The starting design was a nanobody of 113 residues, modelled against a toxin from Rheinheimera, possibly a single domain of that protein. Every effect on binding described here, like every structure, was computed and not measured. Numbering runs sequentially along each chain, with no antibody scheme.

Target sequence: MLTLQLSEQSKEDLTVIADFTLAEFGEYQAYIYYQQLLKMFDLLCTQPLLGKDCSDIRTGVRRIVHRSHCIYYRVKGDTLLILRILSRWQDPLAKLR

Starting nanobody: EVQLVESGGGVVQPGGSLRLSCVASRIPSSNYIIAWYRQTPGNQRDWLATIFFSSSAIYADSVKGRFTVSRDNAKNTVYLQMNSLRPEDTALYYCRDMINNYWGQGTLVTVSS

Predicted structure:
Amino acid sequence: MLTLQLSEQSKEDLTVIADFTLAEFGEYQAYIYYQQLLKMFDLLCTQPLLGKDCSDIRTGVRRIVHRSHCIYYRVKGDTLLILRILSRWQDPLAKLR
Amino acid sequence: EVQLVESGGGVVQPGGSLRLSCVASRIPSSNYIIAWYRQTPGNQRDWLATIFFSSSAIYADSVKGRFTVSRDNAKNTVYLQMNSLRPEDTALYYCRDMINNYWGQGTLVTVSS
């Protein structure tokens, strides 16, 4: 329903994730994980309230966990904006500020 | 109306090279992730390679070392460089926008003497 957009930072995050999963699991598994992540984005476009409210980090921000990563996003008009895709071990305050 | 257009297919001899192009006309430059697939008659589409927003790319084992994917953001174009072509590389080649889940029309590559 909503239109998907990725921030410039989240595009870089996807590249980092691809490099990491390639190094750890090989190219086919990196491809599969990446496809699953993109499917999660599609799900959020239809059900944007699935993620947990993270207004303590930034007003309007929501978070959903997918495997080893947290997807940080917000709704802006008719747009679902992916802000960051961080490892669950990264400090979101340092990356979202 | 058509967002991805493949080109560069043709007839080439075994051991030859071809460069395929995938032009993205909907979104400028680096706002997409492109994968290449190929399909032979009676079979499903096989994944070959994916290039991410940067030049980082991943490859299927069957083409690793022979095929290289690259991006020219100024032309909104992704290339598939195919070297050391074999008759089994004969197929219809597609590019796919992984963000928007859109497929091109395909370009035919025939490797034969």
């Amino acid at each position: 329903m909503l239109t998907l957009q990725l921030s410039e930072q989240s595009k870089e995050d996807l590249t980092v994730i691809a490099d990491f999963t390639l190094a750890e699991f090989g190219e086919y598994q990196a491809y599969i994980y990446y496809q699953q992540l993109l499917k999660m984005f599609d799900l959020l476009c239809t059900q944007p309230l699935l993620g947990k409210d993270c207004s303590d980090i930034r007003t309007g921000v929501r978070r959903i966990v997918h495997r080893s990563h947290c997807i940080y996003y917000r709704v802006k008009g008719d747009t679902l904006l992916i802000l960051r895709i961080l490892s669950r071990w990264q400090d979101p305050l340092a990356k979202l500020r | 109306e058509v967002q991805l257009v493949e080109s560069g297919g043709g007839v080439v001899q075994p051991g030859g090279s071809l460069r395929l192009s995938c032009v993205a006309s909907r979104i400028p430059s680096s706002n997409y992730i492109i994968a290449w697939y190929r399909q032979t008659p009676g079979n499903q589409r096989d994944w070959l390679a994916t290039i991410f927003f940067s030049s980082s790319a991943i490859y299927a084992d069957s083409v690793k070392g022979r095929f290289t994917v690259s991006r020219d953001n100024a032309k909104n174009t992704v290339y598939l460089q195919m070297n050391s072509l074999r008759p089994e590389d004969t197929a219809l080649y597609y590019c796919r926008d992984m963000i928007n889940n859109y497929w091109g029309q395909g370009t035919l590559v025939t490797v034969s003497s």

The nanobody lay across a largely helical surface. In CDR1, N31 hydrogen-bonded to target K11 and I33 rested on target Y34. In CDR2, F52, F53 and I58 made mostly nonpolar contacts, S56 bonded to target D19, and the backbone of Y59 bonded to target E27. CDR3 placed M98 against target L38 and I99 against target L6. From the framework, Y37 and W47 met target Y31, and K64 formed a salt bridge with target E27.

The first mutant, F53→D, was predicted to weaken binding. The phenylalanine had lain against target L6, L14 and K11, and with aspartate the nanobody could not be placed reliably. A carboxylate might pair with the lysine, but it is probably a poor substitute for a ring beside leucines.

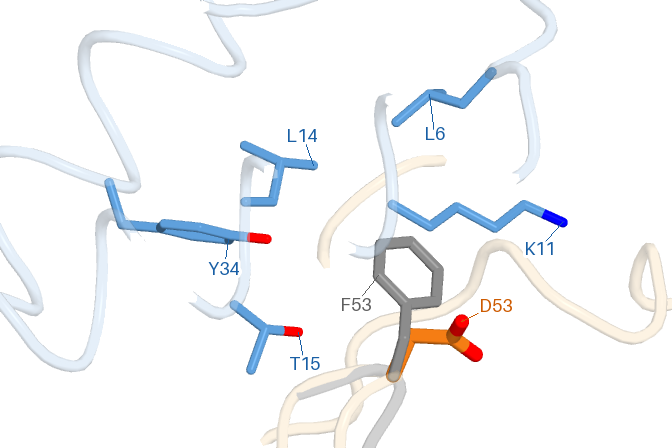
F53→D laid onto the earlier pose near target L6, K11 and L14, with the old side chain gray, the new one orange and the target's residues blue. Here and below, any dashes link polar atoms that lie close in one sampled model; the text follows the consensus of the predictions, so the two can differ.

F53→R was predicted to be deleterious, and its pose was also uncertain. Arginine would bring a positive charge close to target K11. Since neither charge suited this position, losing the nonpolar ring seemed the likelier shared cause.

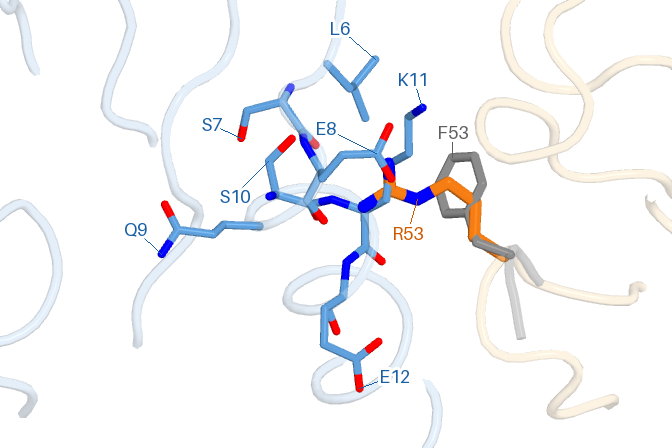
F53→R laid onto the earlier pose, with target L6, E8, K11 and E12.

With M98→Y in CDR3, predicted affinity was lower. Methionine had touched target L38, whereas the tyrosine mutant yielded no dependable complex. That left no new contacts from which to read a cause.

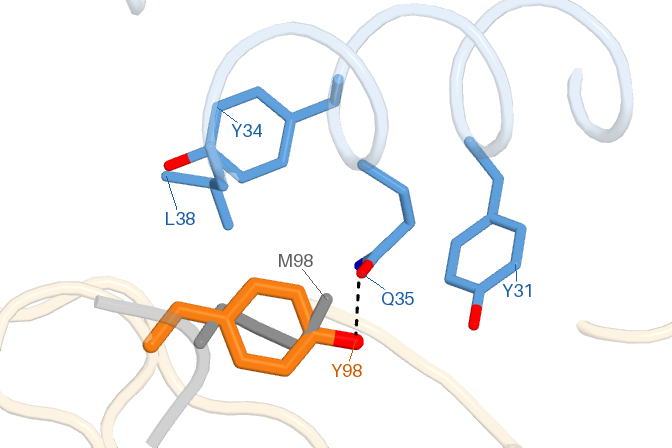
M98→Y with target Y31, Y34, Q35 and L38.

S56→T was predicted to be beneficial. Threonine kept the hydrogen bond that serine had made to target D19. Its extra methyl group may have steadied the hydroxyl or buried a little more surface, though the contacts showed no difference. This mutant became the current lead.

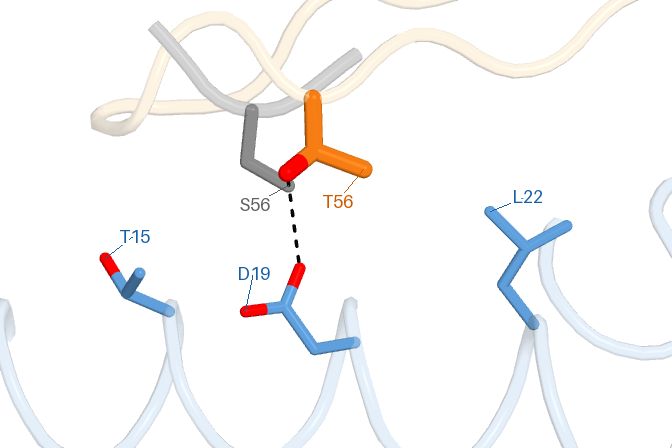
S56→T with target T15, D19 and L22.

Made on that lead, I58→Q was predicted to be severely damaging. Isoleucine had sat among target L22, E27, A30 and Y31, and glutamine left the binding mode unresolved. Burying an amide costs it its hydrogen bonds to water, which this mostly nonpolar patch probably could not repay.

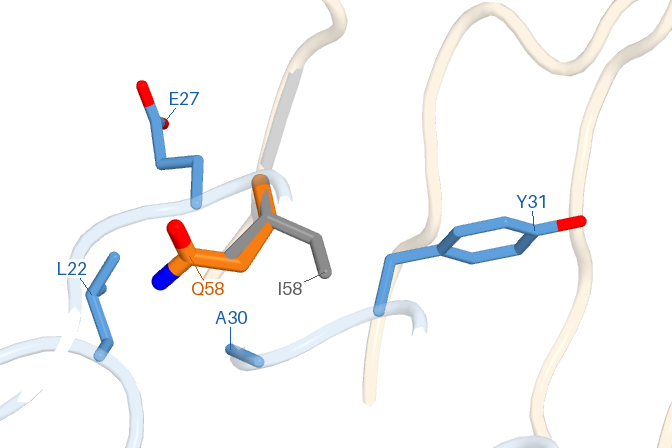
I58→Q laid onto the earlier pose, with target L22, E27, A30 and Y31.

I99→L was predicted to be neutral. The side chain moved its contact from target L6 to target L38, apparently trading one leucine neighbour for an equivalent one. The current lead kept I99.

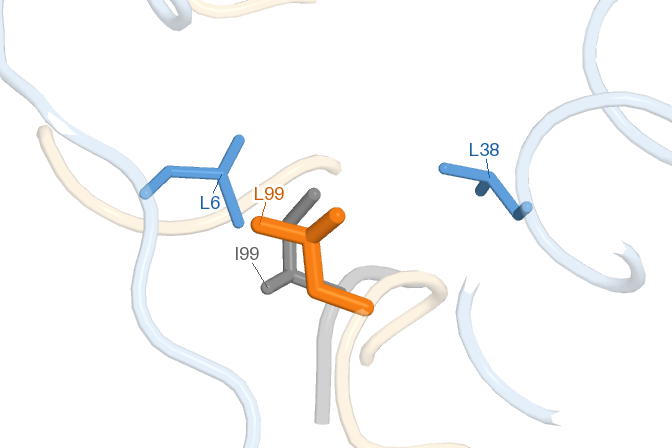
I99→L with target L6 and L38.

F53→W was predicted to weaken binding sharply. No trustworthy pose emerged to show the indole taking over phenylalanine's contacts with target L6, K11 and L14. Alongside the charged replacements, this suggested that the site needed a particular size and shape as well as nonpolar character.

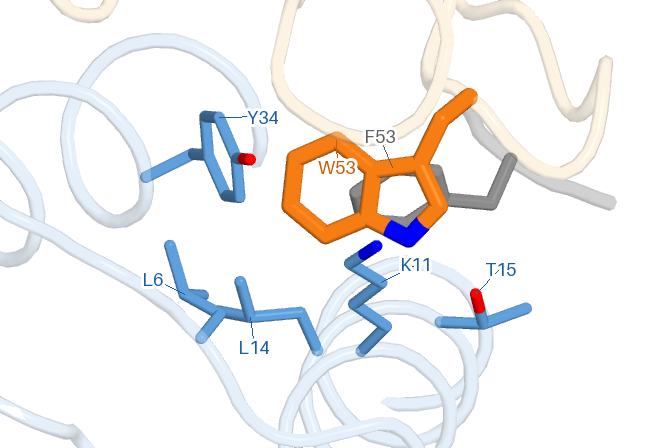
F53→W with target L6, K11, L14, T15 and Y34.

The double mutant F52→M with S54→D had a much lower predicted affinity. F52 had lain against target A18 and Y34, while S54 only grazed target T15, and the mutant could not be positioned with confidence. Losing the ring or adding an acid near target D19 could each have hurt, but their effects could not be separated.

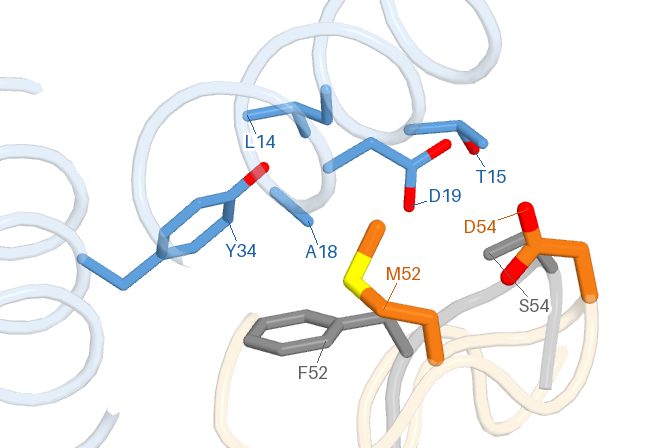
F52→M and S54→D laid onto the earlier pose, with target T15, A18, D19 and Y34.

In CDR1, I33→Y was predicted to be deleterious. Isoleucine had leaned on target Y34, and the tyrosine mutant had no well-defined pose. A long, rigid ring may have been hard to fit where a compact side chain had served.

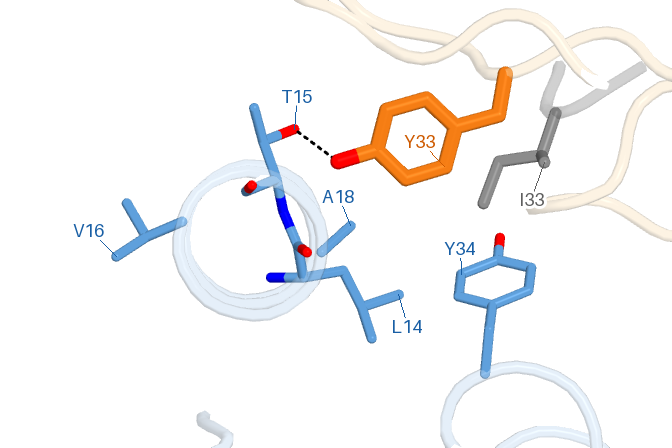
I33→Y with target L14, T15, A18 and Y34.

I58→L was predicted to strengthen binding. Leucine kept the contacts with target L22, A30 and Y31, gave up target E27 and reached target Y34. Nearby, T56 settled more closely against target D19. Moving the branch point one carbon outward seemed to match the nonpolar patch better without adding bulk. L58 joined T56 in the current lead.

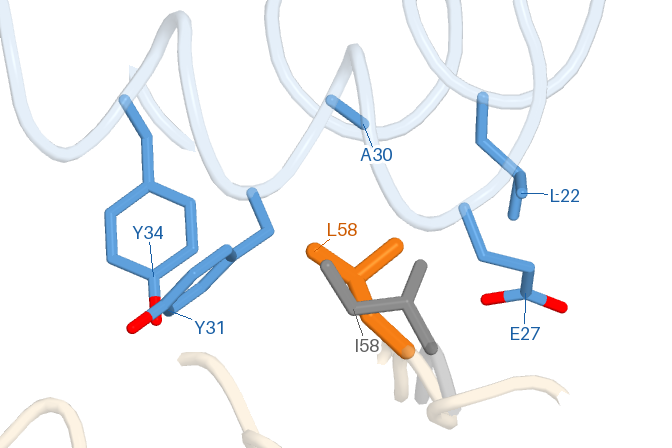
I58→L with target L22, E27, A30, Y31 and Y34.

M98→D was predicted to be advantageous. In the current lead, methionine had rested against target Y34 and Q35. Aspartate hydrogen-bonded to that tyrosine and touched both it and target L38. Binder I33 also gained contact with target Y34, while binder L58 lost it and binder T50 lost both its hydrogen bond and its packing there. A carboxylate is a strong acceptor for a tyrosine hydroxyl, which plausibly outweighed those losses. D98 was carried forward.

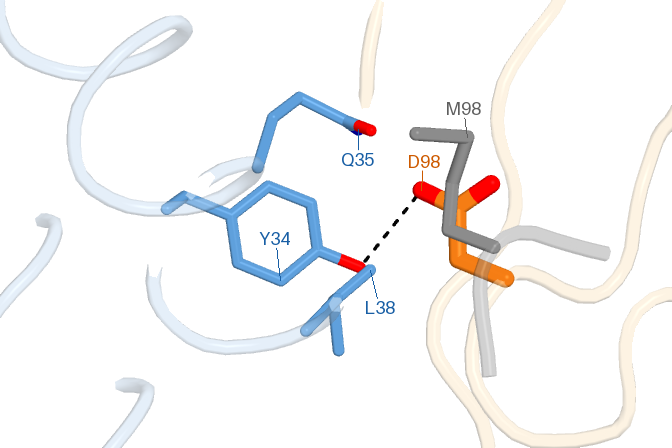
M98→D with target Y34, Q35 and L38.

Together, I33→W and L58→M were predicted to be highly damaging. Tryptophan extended its reach beyond target Y34 to target L6, L14 and L38. Methionine retained target A30 and Y31 but let go of target L22, and T56 sat less snugly against target D19. Neither replacement could be blamed alone, but the wider contact at position 33 did not make a better design.

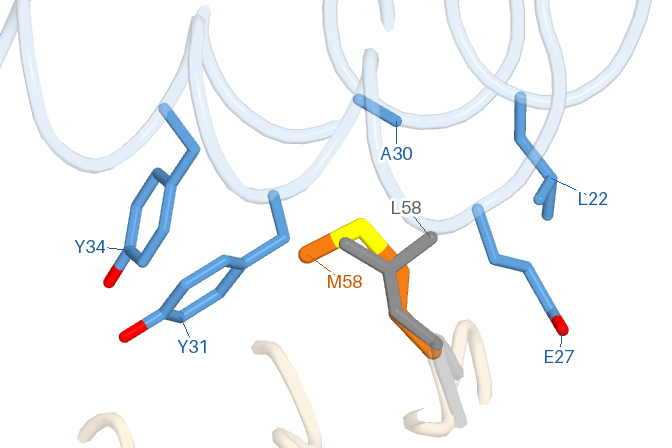
L58→M with target L22, E27, A30, Y31 and Y34.

The pair S54→T and D98→W was predicted to be tolerated, with little net change. Threonine made firmer contact with target T15 than serine had. Tryptophan gave up the hydrogen bond to target Y34 but spread over target Y31, Y34, Q35 and L38, and binder R96 gained a bond to target Q35. Meanwhile, I33, T56 and L58 lost packing against target Y34, D19 and Y31, respectively. Gains and losses may have cancelled, and the current lead stayed as it was. Because tryptophan was accommodated here, bulk alone was a doubtful explanation for the earlier M98→Y result.

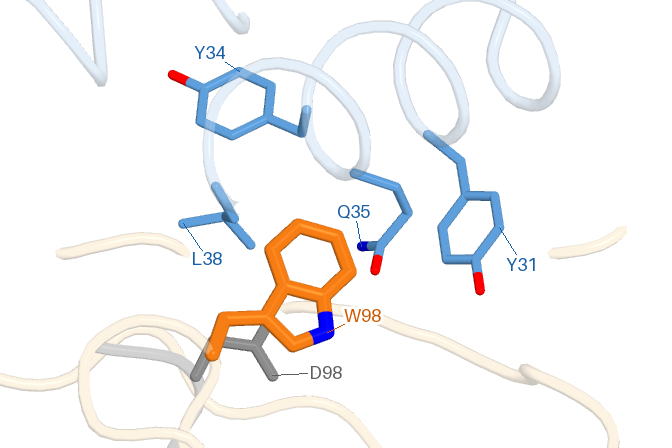
D98→W with target Y31, Y34, Q35 and L38.

Combining F52→S with F53→W was predicted to be strongly deleterious. In the current lead, F52 had covered target T15, A18 and Y34, and F53 had lain along target K11. The mutant gave no credible pose. Serine would leave much of the ring's space empty, but F53→W had already been very costly alone, so serine's share remained unknown.

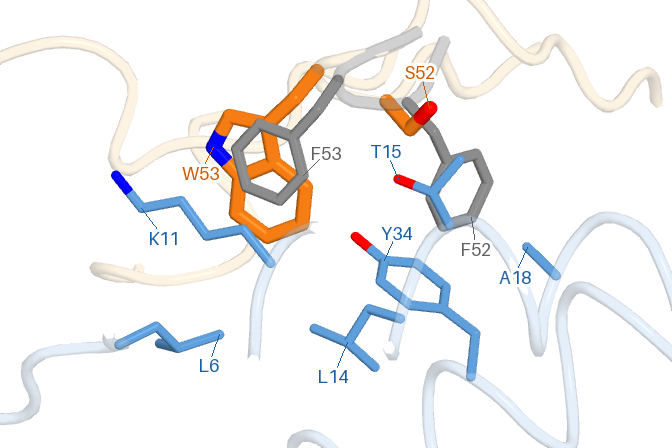
F52→S and F53→W with target L6, K11, L14, T15, A18 and Y34.

I99→L, now made in the presence of L58 and D98, was predicted to be neutral. Isoleucine had touched target L4 and L6, and leucine held only the latter. This strand contact appeared insensitive to how the side chain branched, and I99 was retained.

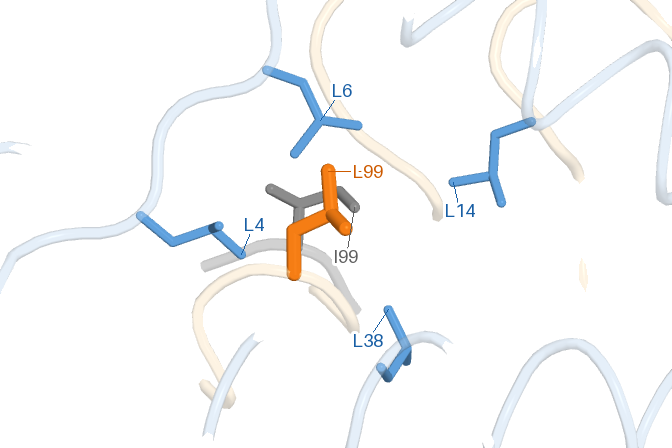
I99→L with target L4, L6, L14 and L38.

For A57→K with N101→G, predicted affinity was higher. Like alanine before it, lysine only brushed target L22 and E27, and position 101 had no consistent target contact before or after. The one gain was elsewhere, a hydrogen bond from binder D98 to target Q35. Lysine might offer a loose attraction to the acidic E27, and glycine might let CDR3 adjust, but the contacts established neither idea. Both replacements entered the current lead, with the credit undivided.

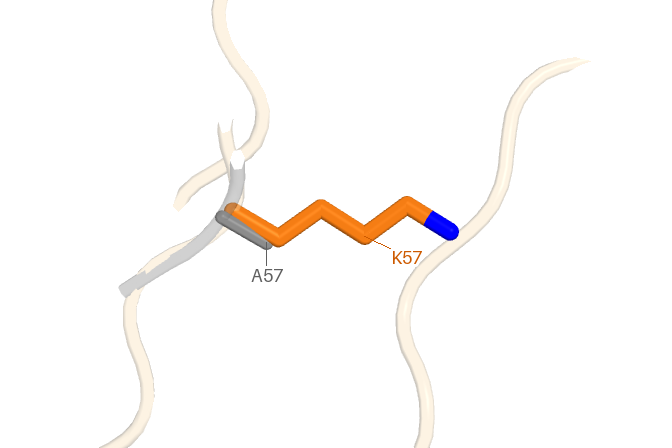
A57→K, with no target residue close enough to be drawn.

F52→Y was predicted to lower affinity greatly. Tyrosine met target A18 and Y34 just as phenylalanine had, so the contacts did not explain the drop. One possibility is that the added hydroxyl was crowded, or buried without a partner.

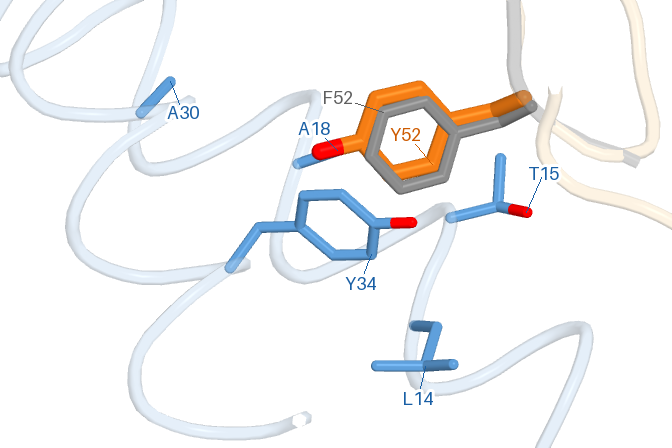
F52→Y with target L14, T15, A18, A30 and Y34.

L58→P was predicted to weaken binding markedly. Leucine had nestled among target L22, A30, Y31 and Y34, whereas proline touched only target E27. A new contact between T56 and target A18 did not compensate. Proline probably fell short of the nonpolar patch, and its constrained backbone may have distorted this stretch of CDR2.

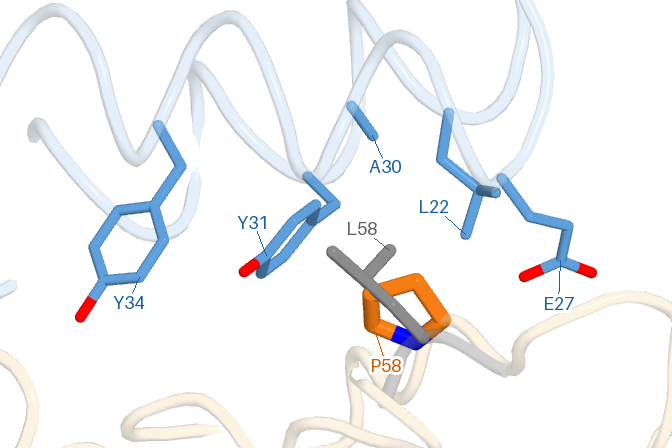
L58→P with target L22, E27, A30, Y31 and Y34.

The best design overall carried S56→T, A57→K, I58→L, M98→D and N101→G. Its predicted affinity was much higher than that of the starting nanobody, and its interface was modelled with confidence. In that model, binder T50 again hydrogen-bonded to target Y34, and L58 again touched it.

Final nanobody: EVQLVESGGGVVQPGGSLRLSCVASRIPSSNYIIAWYRQTPGNQRDWLATIFFSSTKLYADSVKGRFTVSRDNAKNTVYLQMNSLRPEDTALYYCRDDINGYWGQGTLVTVSS

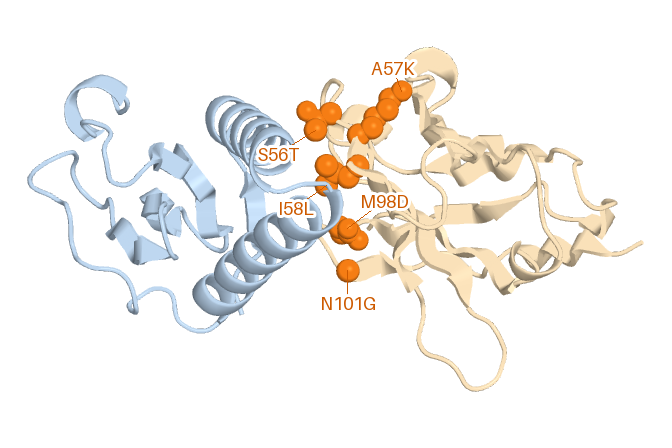
The whole final complex, with the target pale blue, the nanobody pale orange and the side chains that differ from the start as orange spheres.

The predictions favored a binder that surrounded target Y34 with well-fitted nonpolar side chains and offered it hydrogen-bonding partners. On the nanobody, that meant isoleucine at 33, phenylalanine at 52 and leucine at 58, the last also covering target L22, A30 and Y31. Aspartate was favored over methionine at 98, where it bonded to target Y34 and Q35. Phenylalanine was preferred at 53 beside target K11, and threonine at 56 facing target D19. Either isoleucine or leucine served at 99, and K57 and G101 were supported only as a pair. Binder N31, Y37, W47, T50, Y59 and K64 contacted target K11, E27, Y28, Y31 and Y34 between them, but were never varied.

The predictions argued against a charge or tryptophan at 53, tyrosine at 33, 52 or 98, and glutamine or proline at 58. On this surface, they favored small changes of shape and well-placed hydrogen bonds over larger rings that simply touched more of the target.